# Mutating an antibody against a branched-chain amino acid ABC transporter substrate-binding protein

We start with an antibody Fv modelled against this substrate-binding protein, or possibly one domain of it.

Target: MSIEDTNKIDMIGILKNNESVISLGITDHLSWNDEINNHLFLLQEKINSYLRFIESGEIYESFPTAKGKVDFLIEVFFQYKIPQECINFLDKVNELLSSTNIRLRYEETDNC

Starting design: VH: EVQLVESGGGLVQPGGSLRLSCAASGFSLSQADMNWVRQAPGKGLEWVGEILTYTKTPTTHYAESVKGRFTISRDDSKNSLYLQMNSLKTEDTAVYYCARERSYMSDAGYYSEGLDPWGQGTTVTVSS VL: DIVMTQTPLSLSVTPGQPASISCKSSQSLLNSNGGTGLNWVLQKPGQSPQRLIYEVSNRASGVPDRFSGSGSGTDFTLKISRVEAEDVGVYYCMQSLTFITFGQGTKLEIK

Co-folded model of the target and the binder:
């Protein structure tokens, strides 16, 4: 599962220390050596797919443990250290989500 | 390199206040769940509290021994974590560490990878 | 609160010999995702704590393969197959299922 498969939810589970929150994971295994904008487009489309999955209510049918829960966290797991352009993009995504019950955060590998 | 550096420790009288800082580098503090852990002289590790970042307003939790007296906060613009300690007692004498809680996701689900890294610690002495 | 109980609290080992440390939790550490929030932390003399093992049996980066963790539910074990001088320090088990709680620590010394 990967950012390149925009039609799949890579991972889903219950958030540690707050079992009222559903966490959805995106895995991003791509390097940032080539066109940054193409990589950001893939990431944007993947995030949009996750948002549609939540907003349509499909999440409750596909992951019944989520029933009764209304708070969501999208986490991006980057294999490579992200450039400032990616940080800026993710900050804008969180600004757009700020009025919702959905938050996005990310984690990079320590071995860059 | 991923690194945490605590500062702000010192000598303070009972009833006093002190603010500890934890400066993060190599990762964004706003994207991480963070913990404070302390160690009294000659004693074991004791969890103090956490700040979680999965909601719009960060959620904090505290050990019962410090609840109501200690407050965890962060400043994302400075990539720094803080521990505000009020109404200090001699029992609060310890080395204070900040530590990042890591997440791991696999095809089996979402997990914690424990605390990594830890800072070097800063010493708080509460004595008359 | 989840109570973590370690045995022994002190351990003196001849170099090259195995060591084993037990950790028991007051309740199951199995989380709703099927993971187990049991970790081992090492504090060497004069140093800050460092992650040793997470999720029962996963060695942190740079930890030698002579360290192994095992267990499930409420009963967990850290083993060192061949103790070396650099292994001296205090070993803590740590639960991360509900907040964080540490065991009392086990001081490892060389005979």
């Amino acid at each position: 599962m990967s950012i390149e498969d925009t039609n799949k939810i890579d991972m889903i589970g219950i958030l540690k220390n707050n079992e009222s929150v559903i966490s959805l994971g995106i895995t991003d295994h791509l390097s940032w050596n080539d066109e940054i904008n193409n990589h950001l487009f893939l990431l944007q489309e993947k995030i949009n797919s996750y948002l549609r999955f939540i907003e349509s209510g499909e999440i409750y049918e596909s992951f019944p443990t989520a029933k009764g829960k209304v708070d969501f966290l999208i986490e991006v797991f980057f294999q490579y250290k992200i450039p400032q352009e990616c940080i800026n993009f993710l900050d804008k995504v969180n600004e757009l989500l700020s009025s919702t019950n959905i938050r996005l955060r990310y984690e990079e590998t320590d071995n860059c | 390199e991923v690194q945490l550096v605590e500062s702000g420790g010192g000598l303070v009288q009972p009833g006093g206040s002190l603010r500890l800082s934890c400066a993060a580098s190599g990762f964004s503090l706003s994207q991480a769940d963070m913990n404070w852990v302390r160690q009294a002289p000659g004693k074991g590790l004791e969890w103090v509290g956490e700040i979680l970042t999965y909601t719009k307003t960060p959620t904090t939790h505290y050990a019962e021994s410090v609840k109501g007296r200690f407050t965890i906060s962060r400043d994302d613009s400075k990539n720094s974590l803080y521990l505000q300690m009020n109404s200090l007692k001699t029992e609060d004498t310890a080395v204070y560490y900040c530590a990042r809680e890591r997440s791991y996701m696999s095809d089996a689900g979402y997990y914690s990878e424990g605390l990594d890294p830890w800072g070097q610690g800063t010493t708080v002495t509460v004595s008359s | 609160d989840i109570v973590m109980t370690q045995t022994p609290l002190s351990l003196s080992v001849t170099p090259g010999q195995p060591a084993s440390i037990s950790c028991k939790s007051s309740q199951s550490l199995l989380n709703s995702n099927g993971g187990t929030g049991l970790n081992w932390v090492l504090q060497k003399p004069g140093q800050s704590p460092q992650r040793l093992i997470y999720e029962v049996s996963n060695r942190a980066s740079g930890v030698p393969d002579r360290f192994s963790g095992s267990g499930s539910g409420t009963d967990f074990t850290l083993k060192i197959s061949r103790v070396e001088a650099e292994d001296v320090g205090v070993y803590y088990c740590m639960q991360s299922l509900t907040f964080i709680t540490f065991g009392q620590g086990t001081k490892l010394e060389i005979k």

HC and LC mark heavy- and light-chain residues, numbered sequentially along each chain; unmarked residues are the target's. HC D33 forms a salt bridge with R105, HC E101 with K16, and HC R102 with E107 and D110. HC Y54, HC M105 and HC Y110 lie against the target's strands, while the light chain hydrogen-bonds to the loop around K16.

All structures and binding outcomes here are computed estimates, not measurements. Each design is compared with the parent sequence, the best so far.

## HC G26Y and HC S28L

Would you estimate that this pair strengthens, weakens or preserves binding?

Result: Weakens it, by this estimate. HC G26 only grazes K81 and E108, and HC S28 grazes Y106. Neither replacement can be placed confidently, so contacts cannot explain the loss.

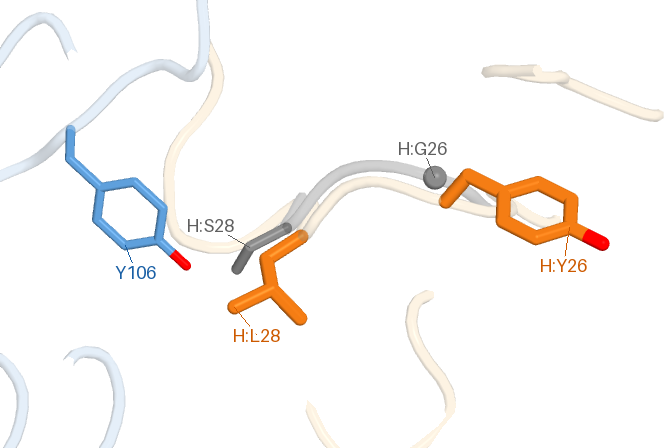
HC S28L and HC G26Y are shown with Y106, with old side chains gray, new ones orange and target residues blue. The close-ups each come from a single predicted structure, whose polar contacts are dashed; the description keeps to bonds found in a majority of the models.

## HC L52N and HC K56H

What's the binding outcome of these mutations?

Result: A large predicted improvement, and both are carried forward. HC K56 rests on S98 alone, whereas histidine nestles against L97, S98, I102 and R103 and hydrogen-bonds to the L97 and I102 backbones. Its compact polar ring seems suited to this helix end. HC N52 makes no steady contact here, though it may contribute.

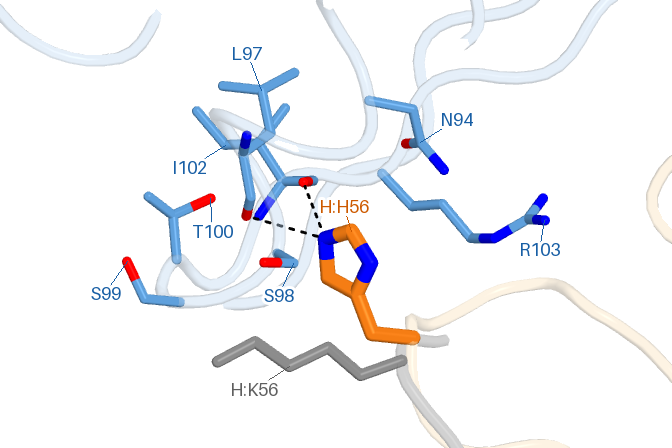
HC K56H is shown with L97, S98, I102 and R103.

## HC H56K and HC R102K

Do these two lysines damage binding?

Result: They do; predicted binding suffers greatly. HC K56 bonds to the L97 and T100 backbones but loses I102 and R103. HC K102 keeps the D110 salt bridge but loses E107 and E108, plausibly because lysine cannot span as many partners as arginine.

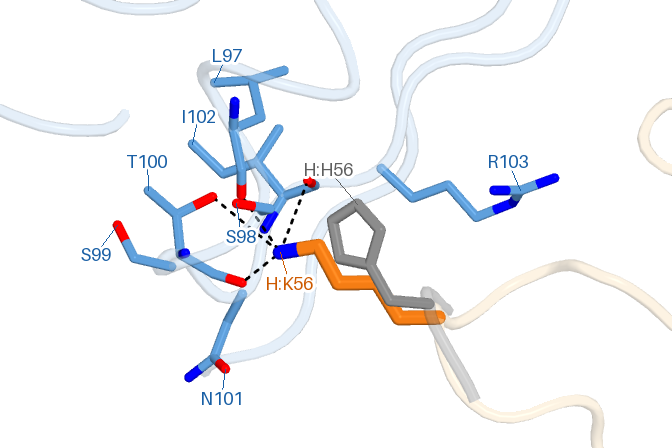
HC H56K is shown with L97, S98, T100 and I102.

## HC Y104G and HC S112T

Is this pair affinity-enhancing, affinity-reducing or affinity-neutral?

Result: Affinity-enhancing, as modelled, and both join the parent sequence. Neither old residue holds a steady contact; HC G104 brushes F77, and HC T112 brushes L15 and K16. Nearby, HC S103 gains a hydrogen bond to E75 and HC Y110 reaches I12, so the loop may settle better.

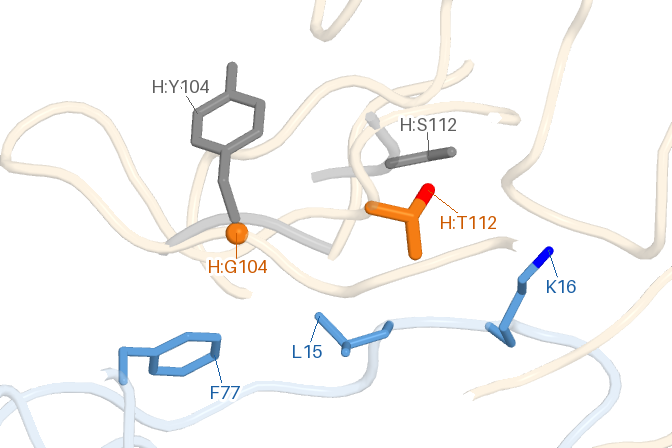
HC S112T and HC Y104G are shown with L15, K16 and F77.

## HC T53F and HC S103V

What is your best estimate: stronger, weaker or preserved binding?

Result: Much weaker, by this estimate. HC F53 lies against L73 and R105 but gives up threonine's hydrogen bonds to R103 and R105. HC V103 still meets F77 but has no hydroxyl for E75. The antibody shifts, and hydrophobic contact appears a poor substitute for these bonds.

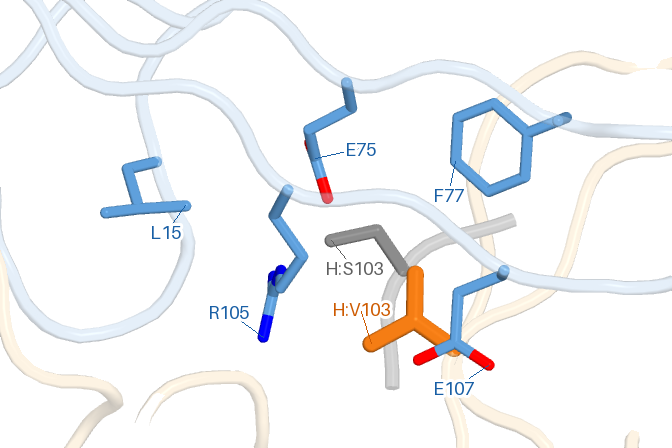
HC S103V is shown with E75 and F77.

## HC D107E and LC S32I

What happens to binding here?

Result: No meaningful predicted shift, so the parent sequence stays. HC E107 loses only a glancing contact with M11. LC I32 trades a hydrogen bond to the I14 backbone for packing against I14 and T65, while LC N33 picks up that backbone, perhaps compensating.

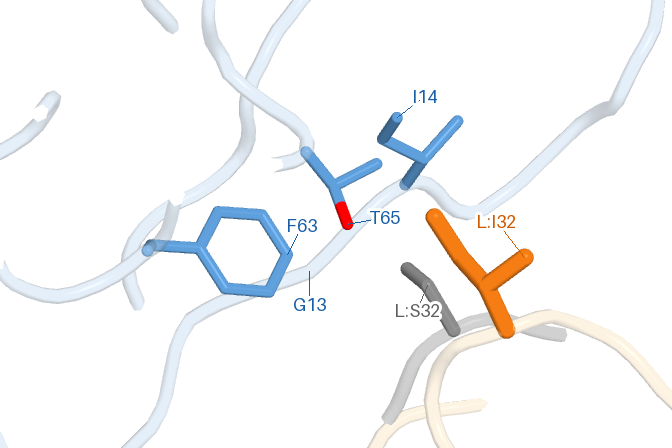
LC S32I is shown with I14 and T65.

## HC Q31P, HC T59P, HC Y110E and LC L97T

Does this set harm binding?

Result: It does; predicted binding suffers. HC Y110 covers a largely hydrophobic patch and hydrogen-bonds to E75. In a shifted pose, glutamate pairs with K16 and R105 but abandons most of that patch and sits near the like-charged E75. HC P31 loses the Y106 hydrogen bond, LC T97 the N17 backbone bond, and HC P59 a faint touch on E19.

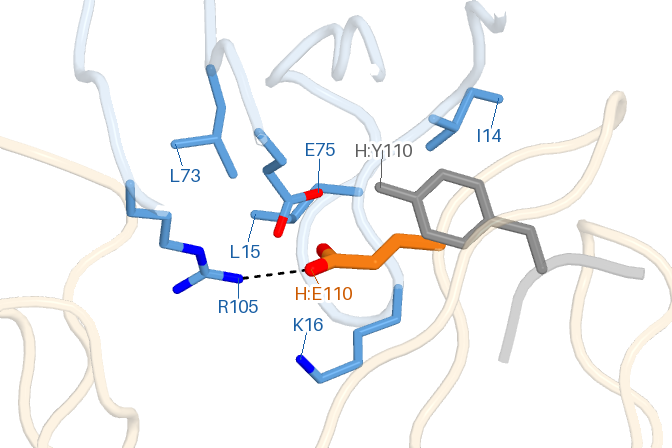
HC Y110E is shown with L15, K16, E75 and R105, the old binder overlaid on the new pose.

## HC D33Y, HC E50Q, HC M105E and LC L97W

How would you categorise their effect on affinity?

Result: Affinity-reducing, by prediction. HC Y33 forfeits the R105 salt bridge, HC E105 loses methionine's contacts with D10, G25 and F77, and LC W97 loses the N17 backbone bond. The pose moves, and new hydrogen bonds from HC Y33 to E75 and HC Q50 to N17 apparently cannot compensate.

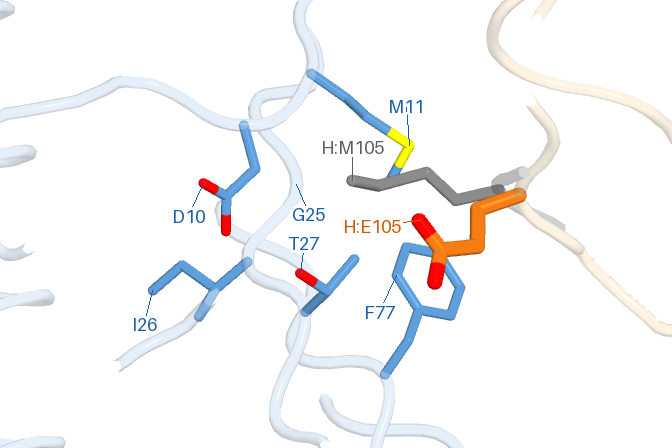
HC M105E is shown with M11, G25, T27 and F77.

## HC T53Q, HC T55D, LC S32Y and LC I100W

Do you expect binding to strengthen, weaken or hold?

Result: It weakens sharply, by this estimate. The antibody shifts, HC Q53 loses both of threonine's hydrogen bonds, and HC D55 leaves D71, possibly repelled. LC Y32 adds packing against G13 and I14, while LC W100, like isoleucine, merely skims K16.

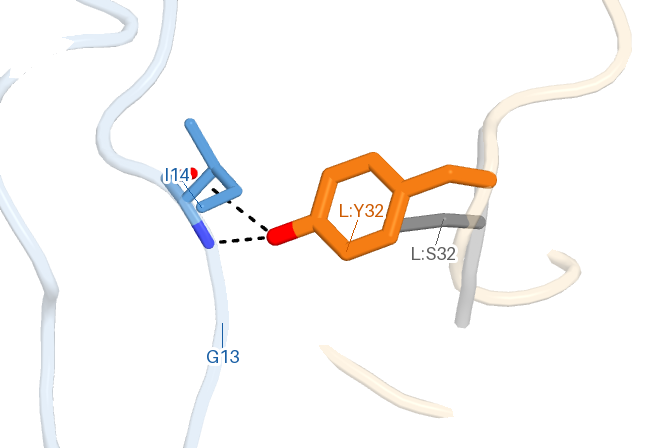
LC S32Y is shown with G13 and I14, the old binder overlaid on the new pose.

## HC N52L, HC T53W, HC S103R and HC G109I

What's the binding outcome of this combination?

Result: A large predicted reduction. In an altered pose, HC L52 loses the parent sequence's hydrogen bond to E19, and HC W53 those to R103 and R105. HC R103 forms a salt bridge with E75 but approaches the positive R105. HC I109 remains marginal beside M11.

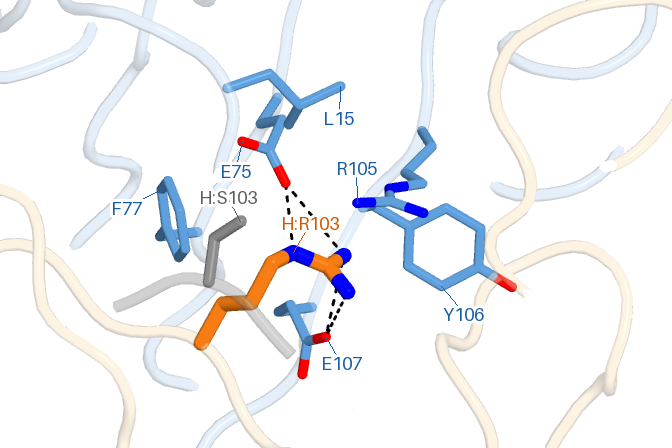
HC S103R is shown with E75, R105 and E107.

## HC H56K, HC T112S, HC E113L and LC S32I

Is binding damaged in this design?

Result: It is, severely, in the prediction. HC K56 again loses histidine's hold on I102 and R103, a likely contributor. HC S112 meets K16, HC L113 finds no steady partner, and LC I32 replaces a hydrogen bond to I14 with packing.

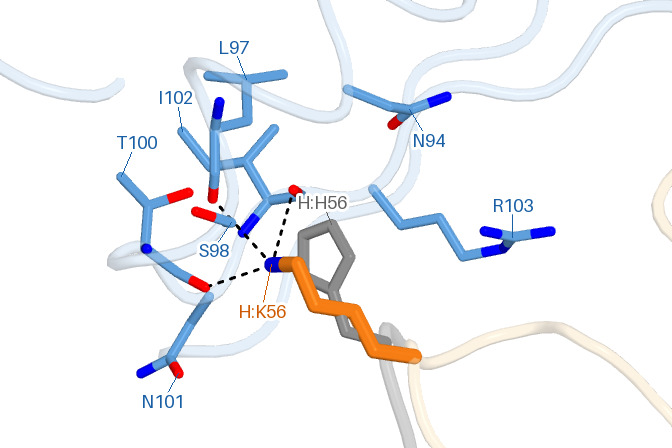
HC H56K is shown with L97, S98, I102 and R103.

## HC D107P and LC L97I

Are these affinity-enhancing, affinity-reducing or affinity-neutral?

Result: Affinity-neutral, as computed, and neither is kept. HC P107 gives up only a slight touch on M11. LC I97 packs less against N17 but preserves their backbone-to-backbone hydrogen bond, which may matter more.

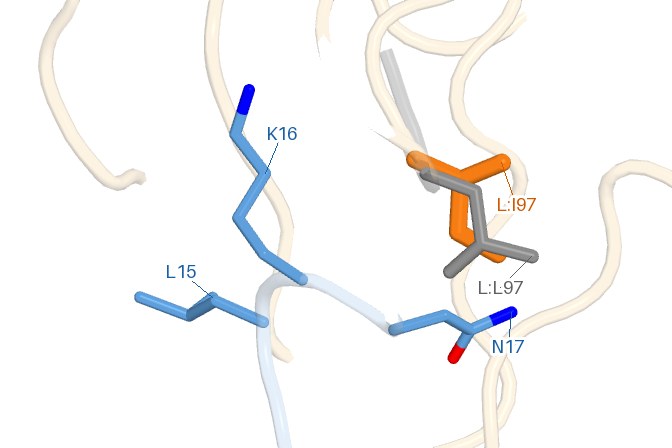
LC L97I is shown with L15, K16 and N17.

## HC T53E and HC T55H

Would replacing these threonines strengthen, weaken or preserve binding?

Result: Binding weakens greatly, by this estimate. HC E53 keeps its backbone bond to R103 and adds a salt bridge, while HC H55 keeps D71 and adds V21. However, the hydrogen bonds from HC T53 to R105 and HC N52 to E19 disappear, perhaps outweighing those gains.

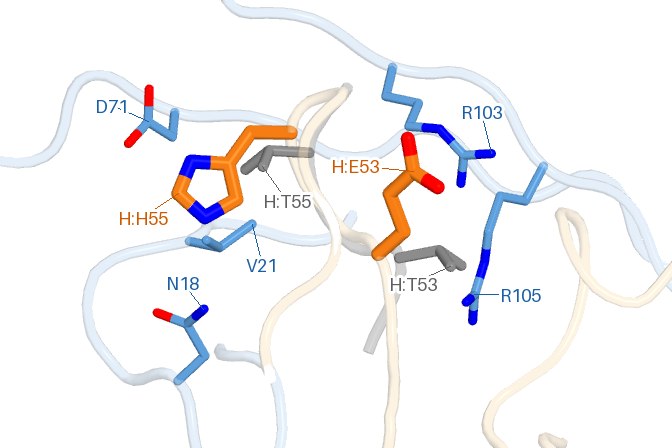
HC T55H and HC T53E are shown with V21, D71, R103 and R105.

## HC S30Y, HC T55E, LC N33Y and LC S96K

What do these mutations do to binding?

Result: A large predicted reduction. Both tyrosines add contacts, HC Y30 with N94 and LC Y33 with M11, I14 and S23. But HC E55 brings negative charge beside D71, LC K96 loses the backbone bond to K16, and the antibody shifts.

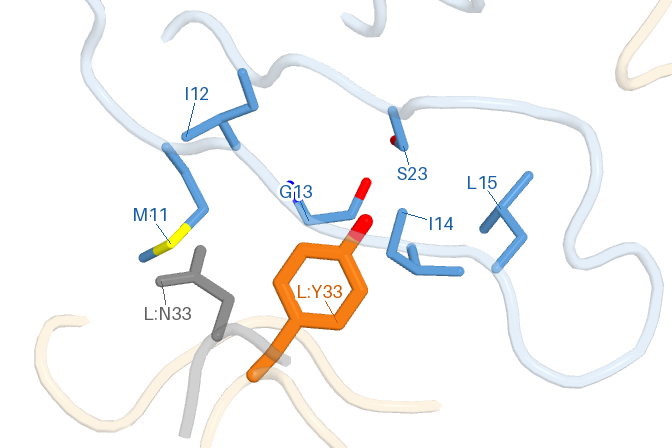
LC N33Y is shown with M11, I12, G13, I14 and S23.

## HC S106T, HC A108S, HC E113L and LC G35N

Does this set damage binding?

Result: It doesn't; predicted binding improves, and all four are kept. HC L113 rests against C112, where glutamate has no steady contact, and LC N35 newly brushes I14. HC T106 still grazes M11, and HC S108 stays unengaged. HC S103 and HC T112 gain packing against L15, and LC N31 bonds to the I14 backbone, so the benefit may be partly indirect.

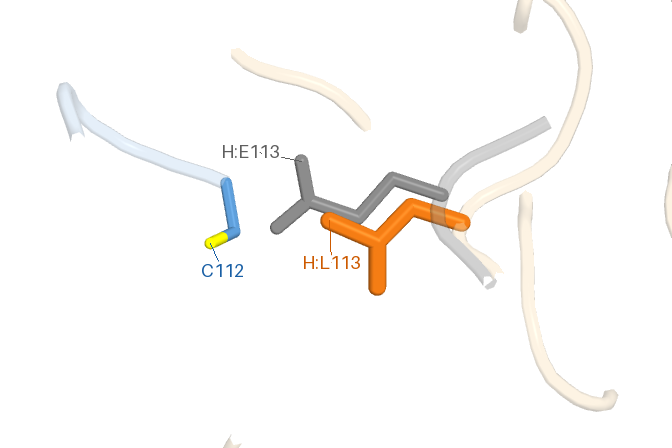
HC E113L is shown with C112.

## LC S32N and LC L97H

Which affinity category fits this pair?

Result: Affinity-reducing, as modelled. LC H97 still hydrogen-bonds to N17, but no longer backbone to backbone, and LC N32 stays peripheral. HC S103 also loses L15 and E75, which may add to the cost.

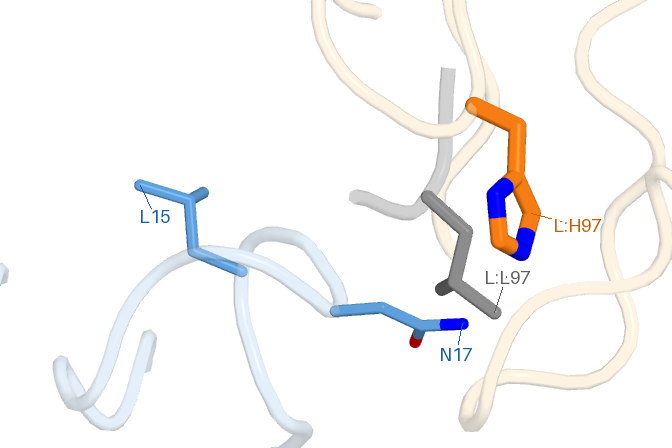
LC L97H is shown with L15 and N17.

## What this target wants from a binder

The best design carries HC L52N, K56H, Y104G, S106T, A108S, S112T and E113L, plus LC G35N. It is predicted to bind far better than the start, with a confidently modelled interface.

Final design: VH: EVQLVESGGGLVQPGGSLRLSCAASGFSLSQADMNWVRQAPGKGLEWVGEINTYTHTPTTHYAESVKGRFTISRDDSKNSLYLQMNSLKTEDTAVYYCARERSGMTDSGYYTLGLDPWGQGTTVTVSS VL: DIVMTQTPLSLSVTPGQPASISCKSSQSLLNSNGNTGLNWVLQKPGQSPQRLIYEVSNRASGVPDRFSGSGSGTDFTLKISRVEAEDVGVYYCMQSLTFITFGQGTKLEIK

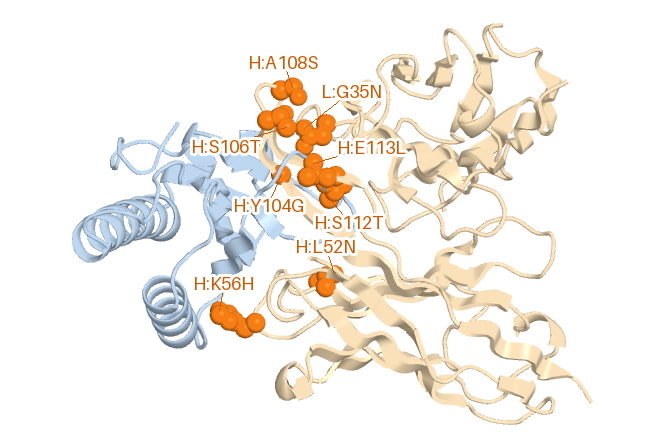
The final complex shows the target in pale blue, the binder in pale orange and side chains that differ from the start as orange spheres.

Because the mutations come in groups, individual preferences are inferences. In CDR-H2, the predictions favor compact polar residues: HC N52 for E19, HC T53 for R103 and R105, and HC H56 at the helix end. They favor hydrophobic HC M105 and aromatic HC Y110 over the strands, with HC S103 offering E75 a hydroxyl. Complementary charges at HC D33, HC E101 and HC R102 persist, as do backbone bonds from LC S96 to K16 and from an aliphatic LC L97 to N17.

The predictions disfavor designs with larger residues at HC 53, acids at HC 55, HC 105 or HC 110, or lysine at HC 56. Here they tend to favor preserving the hydrogen-bond network over trading it for bulk or new salt bridges.